Biochemist: The target is a STAS domain-containing protein from Bacillaceae: MKKYDINIVNDKNTIEIEVRGSFEEEDVQNFVRDYQSAVSAVNVEDFTLEVDCTNMDILRQEMIPQLENSFKMYKESGFNIVQFNTKSNAILKLQLHRLARNVGMKNAKIVEV

The starting binder is a nanobody: QVQLVESGGGLVQAGGSLRLSCAASGFTLDDYIPAWFRRAPGKEREFVAAIDGLEGIEFYTDSVKGRFTISRDHAKNTVSLQMNSLRPEDTAVYYCAALDFGWFGGLDWDDLYWGQGTRVTVSA

A model of the two together, with the target as the first chain:
């Protein structure tokens, strides 16, 4: 089963990302490729990046460095807002907050939905 | 020597309050994320609260939101948990932990700095 989807929703000026479960290294590589394709298709300064983490497990430590690299891409892409949607999972929210802070992502929002 | 020492547990009636304290020695909590976990009788340890050492952002499990407040004292190198409106289901041994910066791939108890725990009993 694919661990993510990336969709451009022009009506909402949003790139929607859905993450399901834990990423292996191959999932990270595929994600980066698909992300870069989506970003190049829009004017990101007008866009929100919305990441749906509601089905995501607590991040494994071995994958945190690769996820930091993905967060660097989010920051560097220059979105208006980067929003992470979570369920009530305090540990995951802490992990996402730390990742955003580590890369200097000032426009990050972590929203419990 | 790296140590975390919890204190402040005890017996309290439902609706009451307790303040737990955790003192760190051998390292500074500012380099970590101080956290509280608890283990109720017959259950696994569960996350209660954490505070990000640099920004002071607080995280709570749902069952304690609005009742518990985590805080820290940089000068004393301590983290505290103010527990208000206590309920019998809050009965547990409470553990202080320091979560490593940049890590959190799971709750591997062997990879975390832990205190010995302090018992909180909440009677009906």
């Amino acid at each position: 089963m694919k661990k993510y989807d990336i969709n451009i929703v022009n009506d909402k000026n949003t790139i929607e990302i859905e993450v399901r479960g834990s990423f292996e290294e191959e999932d990270v590589q595929n994600f980066v490729r698909d992300y870069q394709s989506a970003v190049s298709a829009v004017n990101v300064e007008d866009f929100t990046l919305e990441v749906d983490c509601t089905n995501m497990d607590i991040l494994r430590q071995e994958m945190i460095p690769q996820l930091e690299n993905s967060f660097k891409m989010y920051k560097e892409s220059g979105f208006n807002i980067v929003q992470f949607n979570t369920k009530s999972n305090a540990i995951l929210k802490l992990q996402l907050h730390r990742l955003a802070r580590n890369v200097g992502m000032k426009n990050a929002k972590i929203v419990e939905v | 020597q790296v140590q975390l020492v919890e204190s402040g547990g005890g017996l309290v009636q439902a609706g009451g309050s307790l303040r737990l304290s955790c003192a760190a020695s051998g390292f500074t909590l500012d380099d970590y994320i101080p956290a509280w976990f608890r283990r109720a009788p017959g259950k696994e340890r569960e996350f209660v609260a954490a505070i990000d050492g640099l920004e002071g952002i607080e995280f709570y499990t749902d069952s304690v939101k609005g009742r518990f407040t985590i805080s820290r004292d940089h000068a004393k190198n301590t983290v505290s948990l103010q527990m208000n409106s206590l309920r019998p289901e809050d009965t547990a041994v409470y553990y202080c932990a320091a979560l490593d910066f940049g890590w959190f791939g799971g709750l591997d108890w062997d990879d975390l700095y832990w205190g010995q725990g302090t018992r909180v009993t909440v009677s009906a």

Where do they meet?

Structural biologist: Mainly along the target's helical stretch from A90 to R101. Numbering each chain sequentially, without an antibody scheme, binder I33 rests on target L94 and R98, binder F59 covers target K93, L94 and H97, and CDR3 reaches target Q61 and Q95. All structures and outcomes here are a model's predictions, plausible but unverified by measurement.

Biochemist: Do the binder swaps W103->N, F104->S and G106->V leave binding intact?

Structural biologist: No, they are predicted to impair it. In CDR3, W103 and F104 originally lie against target Q61 and Q95, respectively. Losing both rings may matter, but the mutant has no reliable pose to show why.

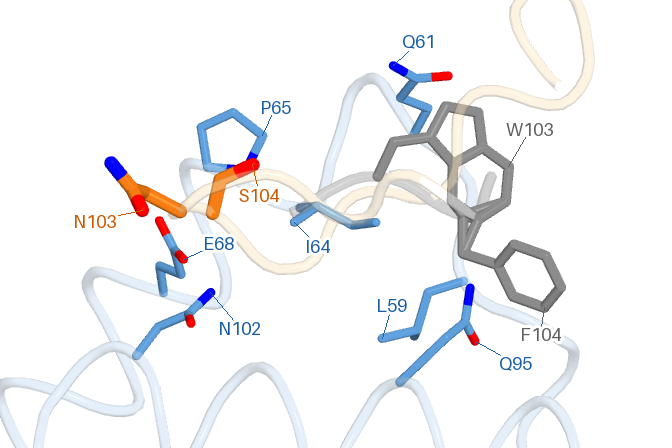
F104->S and W103->N overlaid on the earlier pose near target Q61, I64 and Q95, with old side chains gray, new ones orange and target residues blue. Each close-up shows one of several predicted models, with close polar atoms joined by dashes; the text goes by what most predictions agree on, which may be fewer bonds.

Biochemist: What comes of E55->D, W103->N and F104->S?

Structural biologist: Nothing, roughly, in predicted binding. In CDR2, E55 only grazes target R101, whereas D55 forms a salt bridge with it and a hydrogen bond to target H97. Binder N103 loses the tryptophan's contacts, but S104 meets target I64 and binder D108 pairs with target R60. Gains may offset losses, and the start remains the working design.

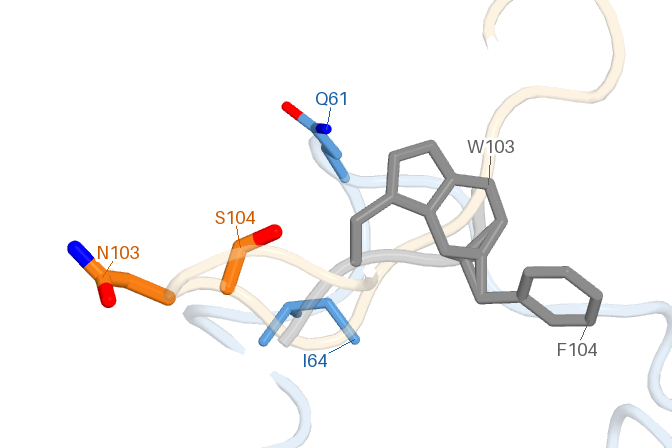
F104->S and W103->N near target Q61 and I64, with the old binder overlaid on the new pose.

Biochemist: Should I worry about E55->D with F101->D?

Structural biologist: No, they should enhance binding, and both enter the working design. Binder D55 again engages target H97 and R101. In CDR3, D101 replaces a ring lying on target R98 with a salt bridge to it. Both carboxylates plausibly suit these positive arginines, though their contributions can't be separated.

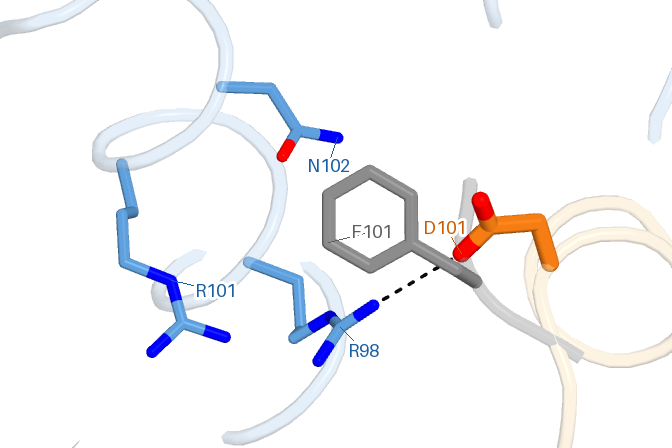
F101->D beside target R98, R101 and N102.

Biochemist: Does binding survive F59->L, G106->M and L107->D?

Structural biologist: It is predicted to suffer badly, with no dependable pose. Leucine may cover target K93, L94 and H97 less well than the flat F59 ring of CDR2, while binder D107 puts a charge where leucine touches the target's hydrophobic I58.

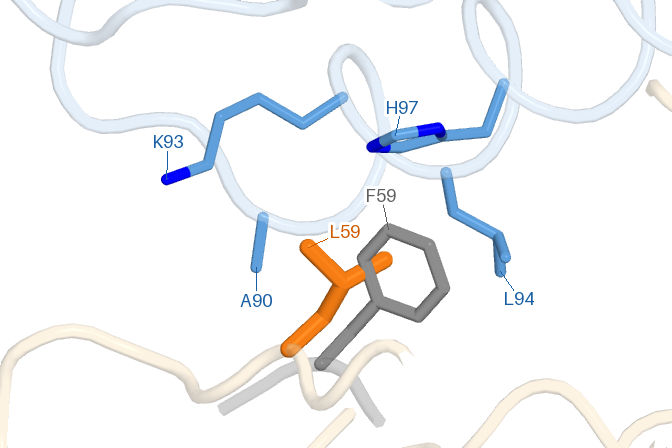
F59->L among target A90, K93, L94 and H97.

Biochemist: Give me a verdict on the effect of D101->W with G105->W.

Structural biologist: Negligible, as modelled. Binder W105 makes contacts that glycine scarcely offers, against target L59, Q61, I64 and Q95, while W101 trades the salt bridge to target R98 for packing. The changes may cancel, and neither is kept.

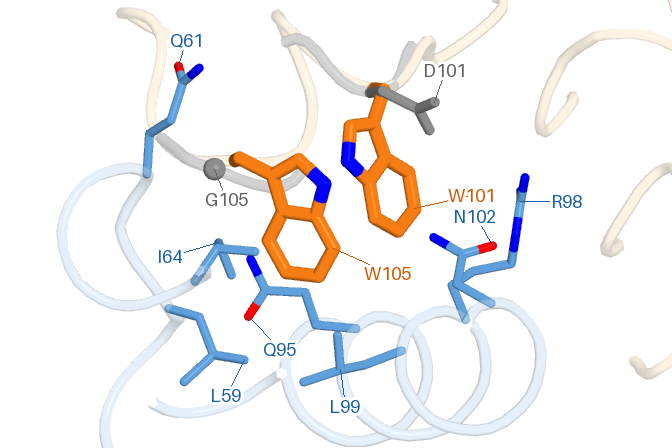
G105->W and D101->W with target L59, Q61, Q95 and R98.

Biochemist: Is there cause for concern with I33->W, D55->L and F59->L?

Structural biologist: Yes, binding is predicted to worsen greatly, and no clear pose emerges. Tryptophan in CDR1 may crowd target L94 and R98, binder L55 cannot form a salt bridge with target R101, and the F59 ring is gone again.

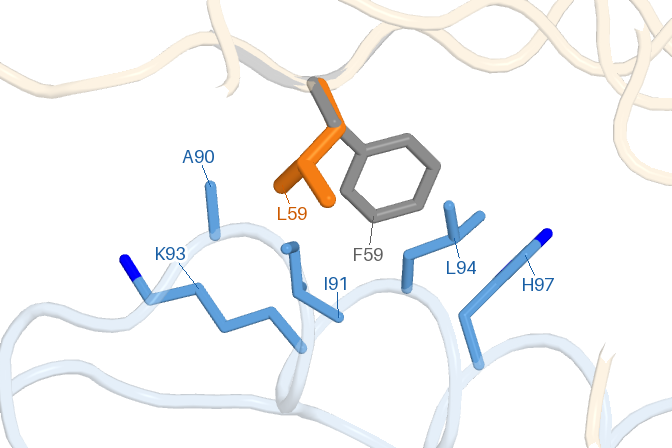
F59->L overlaid on the earlier pose near target K93, L94 and H97.

Biochemist: Do F59->M and F104->H preserve binding?

Structural biologist: No, predicted binding falls sharply, and the placement is uncertain. Both phenylalanines lean on target L94, with binder F104 also covering target Q95 and R98. Flexible methionine and more polar histidine may replace that packing poorly.

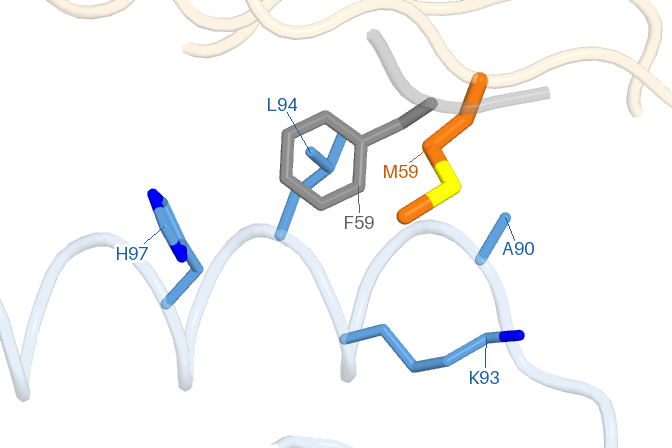
F59->M beside target K93, L94 and H97.

Biochemist: Sum up L54->Q with D101->Y.

Structural biologist: Decline, by prediction. In CDR2, Q54 rests on target R101 as leucine does. Binder Y101 exchanges the salt bridge to target R98 for a backbone hydrogen bond, and binder D52 loses its bridge to that arginine too. Weaker charge pairing is a likely cause.

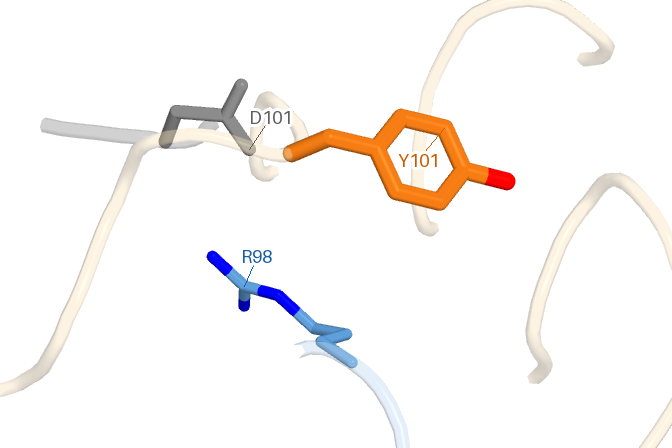
D101->Y beside target R98.

Biochemist: Should I worry about F104->S, G106->V and L107->V?

Structural biologist: No, binding should improve, and all three join the working design. The pose shifts: binder S104 gives up the ring's packing but touches target Q61 and makes a backbone hydrogen bond to Q95. Binder V106 only brushes the target, and V107 leaves target I58. Binder D100 and D101 gain backbone hydrogen bonds to target R98, yet D52 and D55 each lose a salt bridge, so the contacts don't readily explain the gain.

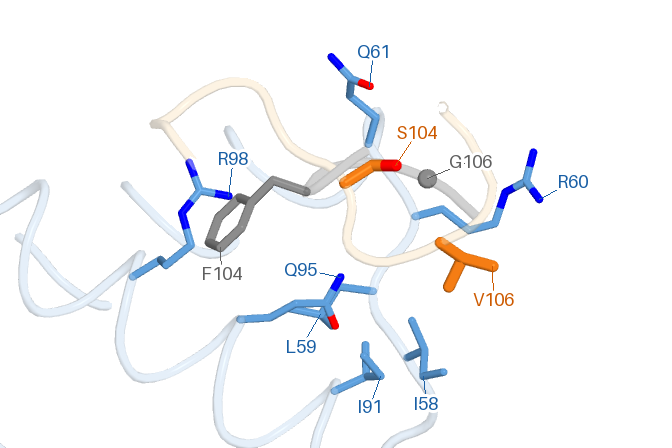
F104->S and G106->V among target I58, Q61, I91 and Q95.

Biochemist: Do W103->N and D111->R leave binding intact?

Structural biologist: Yes, and they are predicted to improve it, so both are kept. Binder W103 lies on target L94 and R98; N103 instead makes a backbone hydrogen bond to target N102. The pose shifts again, restoring the bridges from binder D52 to target R98 and binder D55 to target R101. Position 111 in CDR3 has no stable contact either way, so its part is unclear. The working design now holds all three swaps of the first mutant, which suggests that context matters.

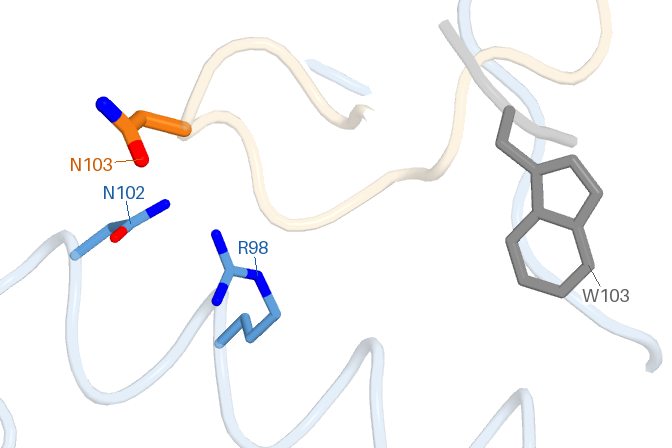
W103->N near target R98 and N102, with the old binder overlaid on the new pose.

Biochemist: A verdict on the consequence of G53->T with I57->E?

Structural biologist: None, or nearly, in the model. In CDR2, position 53 makes no lasting contact before or after, and E57 lies on target H97 as isoleucine does. Neither swap is kept.

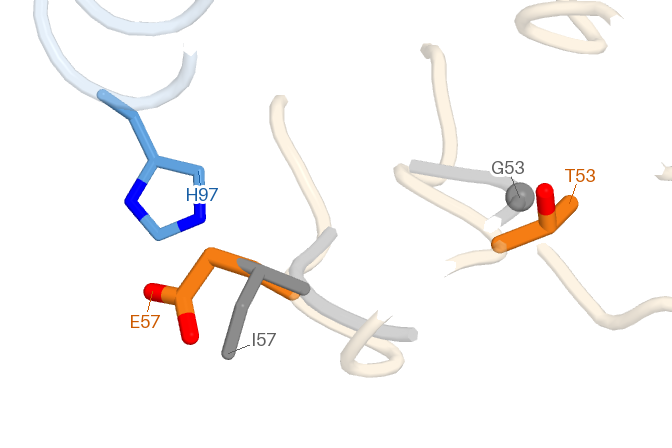
I57->E and G53->T with target H97.

Biochemist: Need I be wary of I33->Q, L54->A and W109->L?

Structural biologist: Yes, expect much weaker binding. Binder Q33 now only skims target L94 and R98, and A54 hardly reaches target R101. In CDR3, L109 still touches target I58 and I91, but is smaller than tryptophan. Thinner packing at any of these spots could be responsible.

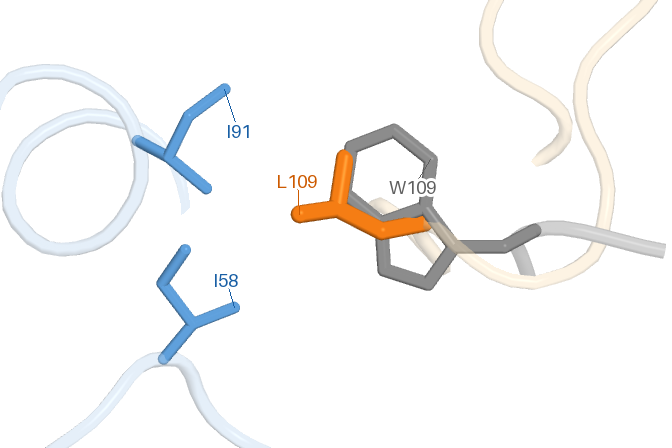
W109->L beside target I58 and I91.

Biochemist: Does binding hold with D55->G and G105->N?

Structural biologist: No, it drops steeply in the prediction, with no trustworthy pose. Glycine removes the carboxylate that holds target H97 and R101. Asparagine may also fit poorly where binder G105 passes close to target Q95, R98, L99 and N102.

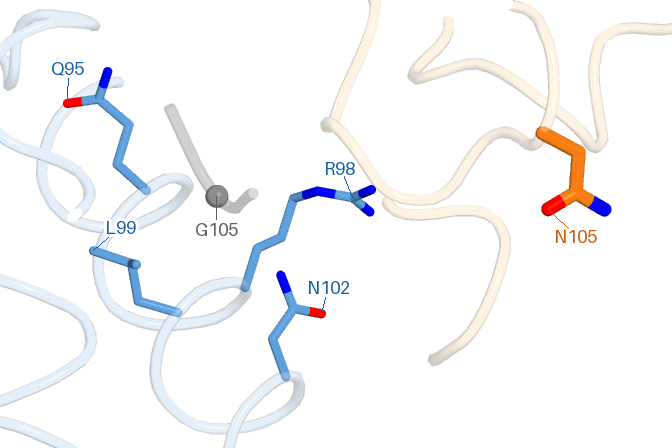
G105->N overlaid on the earlier pose near target Q95, R98, L99 and N102.

Biochemist: Your verdict on S104->L with V106->A?

Structural biologist: Weaker, as computed. Binder position 104 moves from target I64 to Q95, R98 and L99. Alanine largely forfeits binder V106's hold on target L59, R60, Q61 and I64, and binder W109 leaves target I58. The new packing apparently doesn't repay those losses.

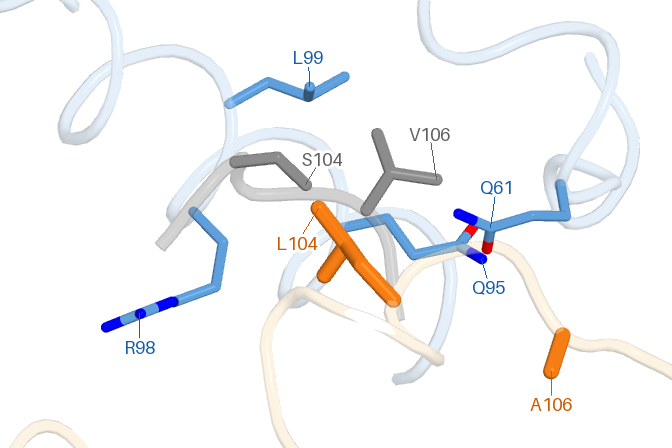
S104->L and V106->A near target Q61, Q95, R98 and L99, with the old binder overlaid on the new pose.

Biochemist: Should I57->E with W109->L concern me?

Structural biologist: Yes, predicted binding is far worse. Both positions keep their partners, but binder V106 slips off target L59 and R60, and binder D52 loses its bridge to target R101. Since I57->E is tolerated alongside G53->T, suspicion falls on W109->L. The large ring may brace CDR3 against target I58 and I91.

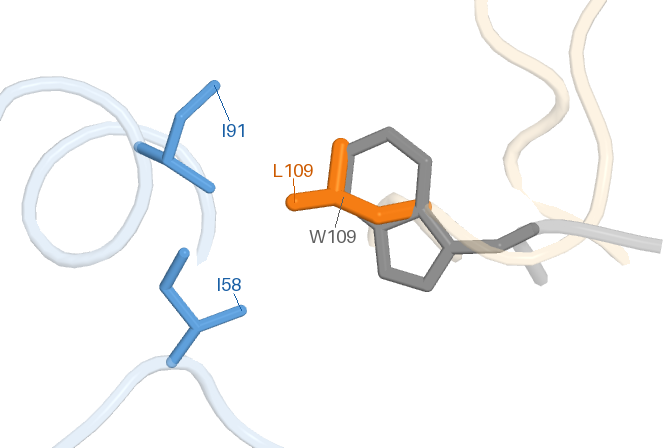
W109->L with target I58 and I91.

Biochemist: Is binding intact after D52->T and D101->R?

Structural biologist: No, the model has it severely impaired and finds no convincing pose. Both binder aspartates pair with target R98, and D52 in CDR2 also with target R101. Removing them and adding a positive charge probably turns attraction into repulsion.

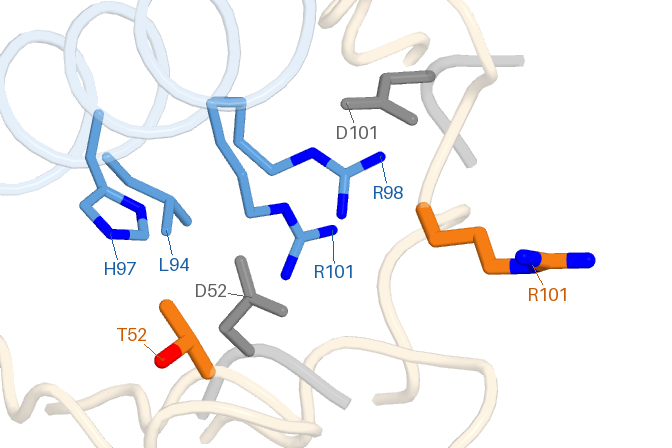
D52->T and D101->R among target L94, H97, R98 and R101.

Biochemist: Describe I57->L, D101->Y and V106->T.

Structural biologist: Decline, predicted to be large, with the pose unresolved. Tyrosine removes a charge partner of target R98, threonine puts a hydroxyl where valine meets target L59 and I64, and leucine reshapes the side chain on target H97. Any could contribute.

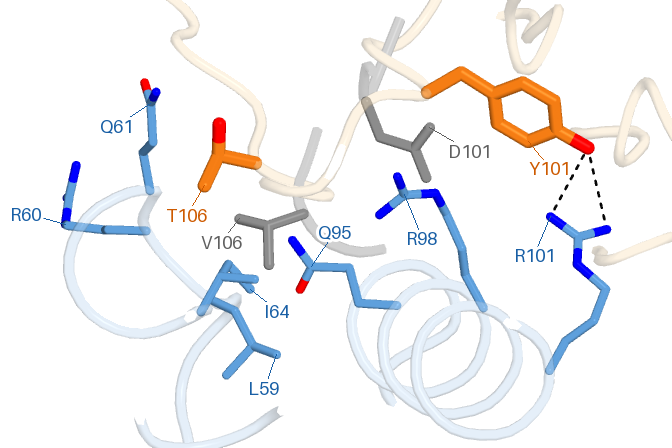
V106->T and D101->Y with target L59, R60, I64 and R98.

Biochemist: Any reason to worry about L54->Y with D108->Y?

Structural biologist: Yes, binding is expected to weaken greatly. Binder Y54 stays on target R101, and Y108 in CDR3 keeps target Q61 while adding I64. However, binder S104 loses target I64, and V106 loses target L59 and R60, so the added bulk may displace neighbours.

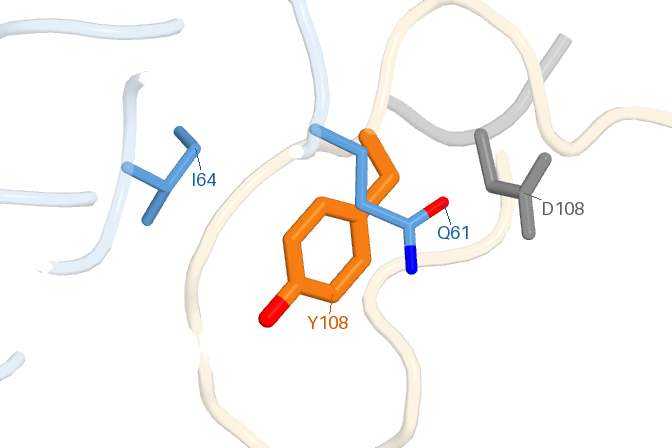
D108->Y beside target Q61 and I64.

Biochemist: Do I33->Q, I57->E and W109->L leave binding intact?

Structural biologist: No, the predicted loss is large. All three keep their target partners, so their own contacts don't explain it. Elsewhere, binder D52 loses its bridge to target R101, and binder V106 leaves target L59 and R60, as in every mutant carrying W109->L.

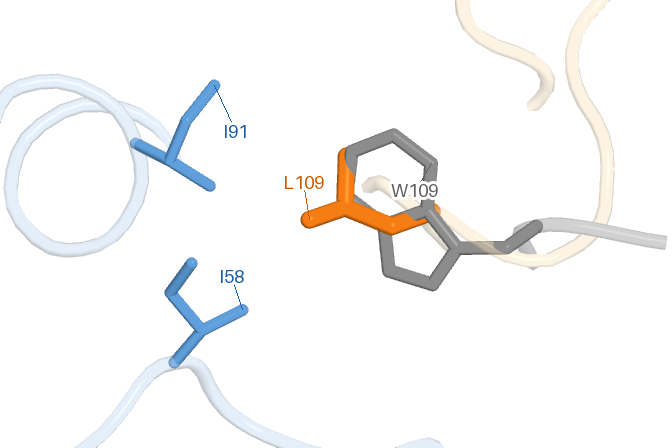
W109->L next to target I58 and I91.

Biochemist: Which design comes out best overall?

Structural biologist: The one carrying E55->D, F101->D, W103->N, F104->S, G106->V, L107->V and D111->R. It is predicted to bind far better than the start, with moderate confidence in its interface.

Its sequence is: QVQLVESGGGLVQAGGSLRLSCAASGFTLDDYIPAWFRRAPGKEREFVAAIDGLDGIEFYTDSVKGRFTISRDHAKNTVSLQMNSLRPEDTAVYYCAALDDGNSGVVDWDRLYWGQGTRVTVSA

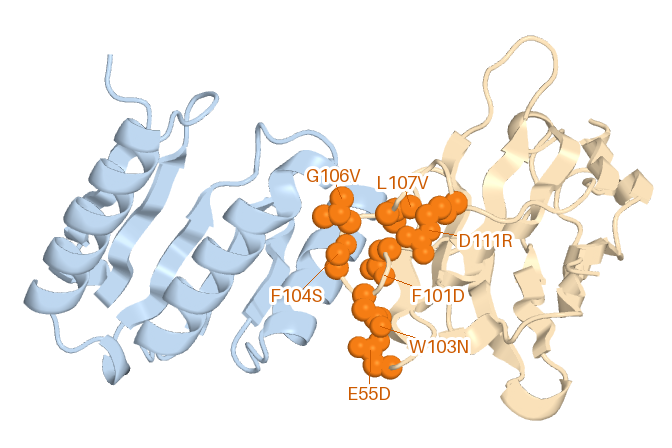
The final complex, with the target pale blue, the binder pale orange and side chains changed from the start as orange spheres.

Biochemist: So what does this target want from a binder?

Structural biologist: The predictions favor aspartates at binder positions 52, 55 and 101, facing target R98 and R101. Beside them they favor hydrophobic packing: binder I33 and F59 around target L94, framework F47 on target A90 and I91, and binder W109 on target I58 and I91. In this CDR3, they favor compact residues, with N103 at target N102, S104 on target I64 and V106 against target L59 to Q61.

They disfavor stripping away those acids, replacing the rings of binder F59 or W109, and adding bulk at binder 54 and 108 together. Because the swaps come in groups, each position's preference remains an inference.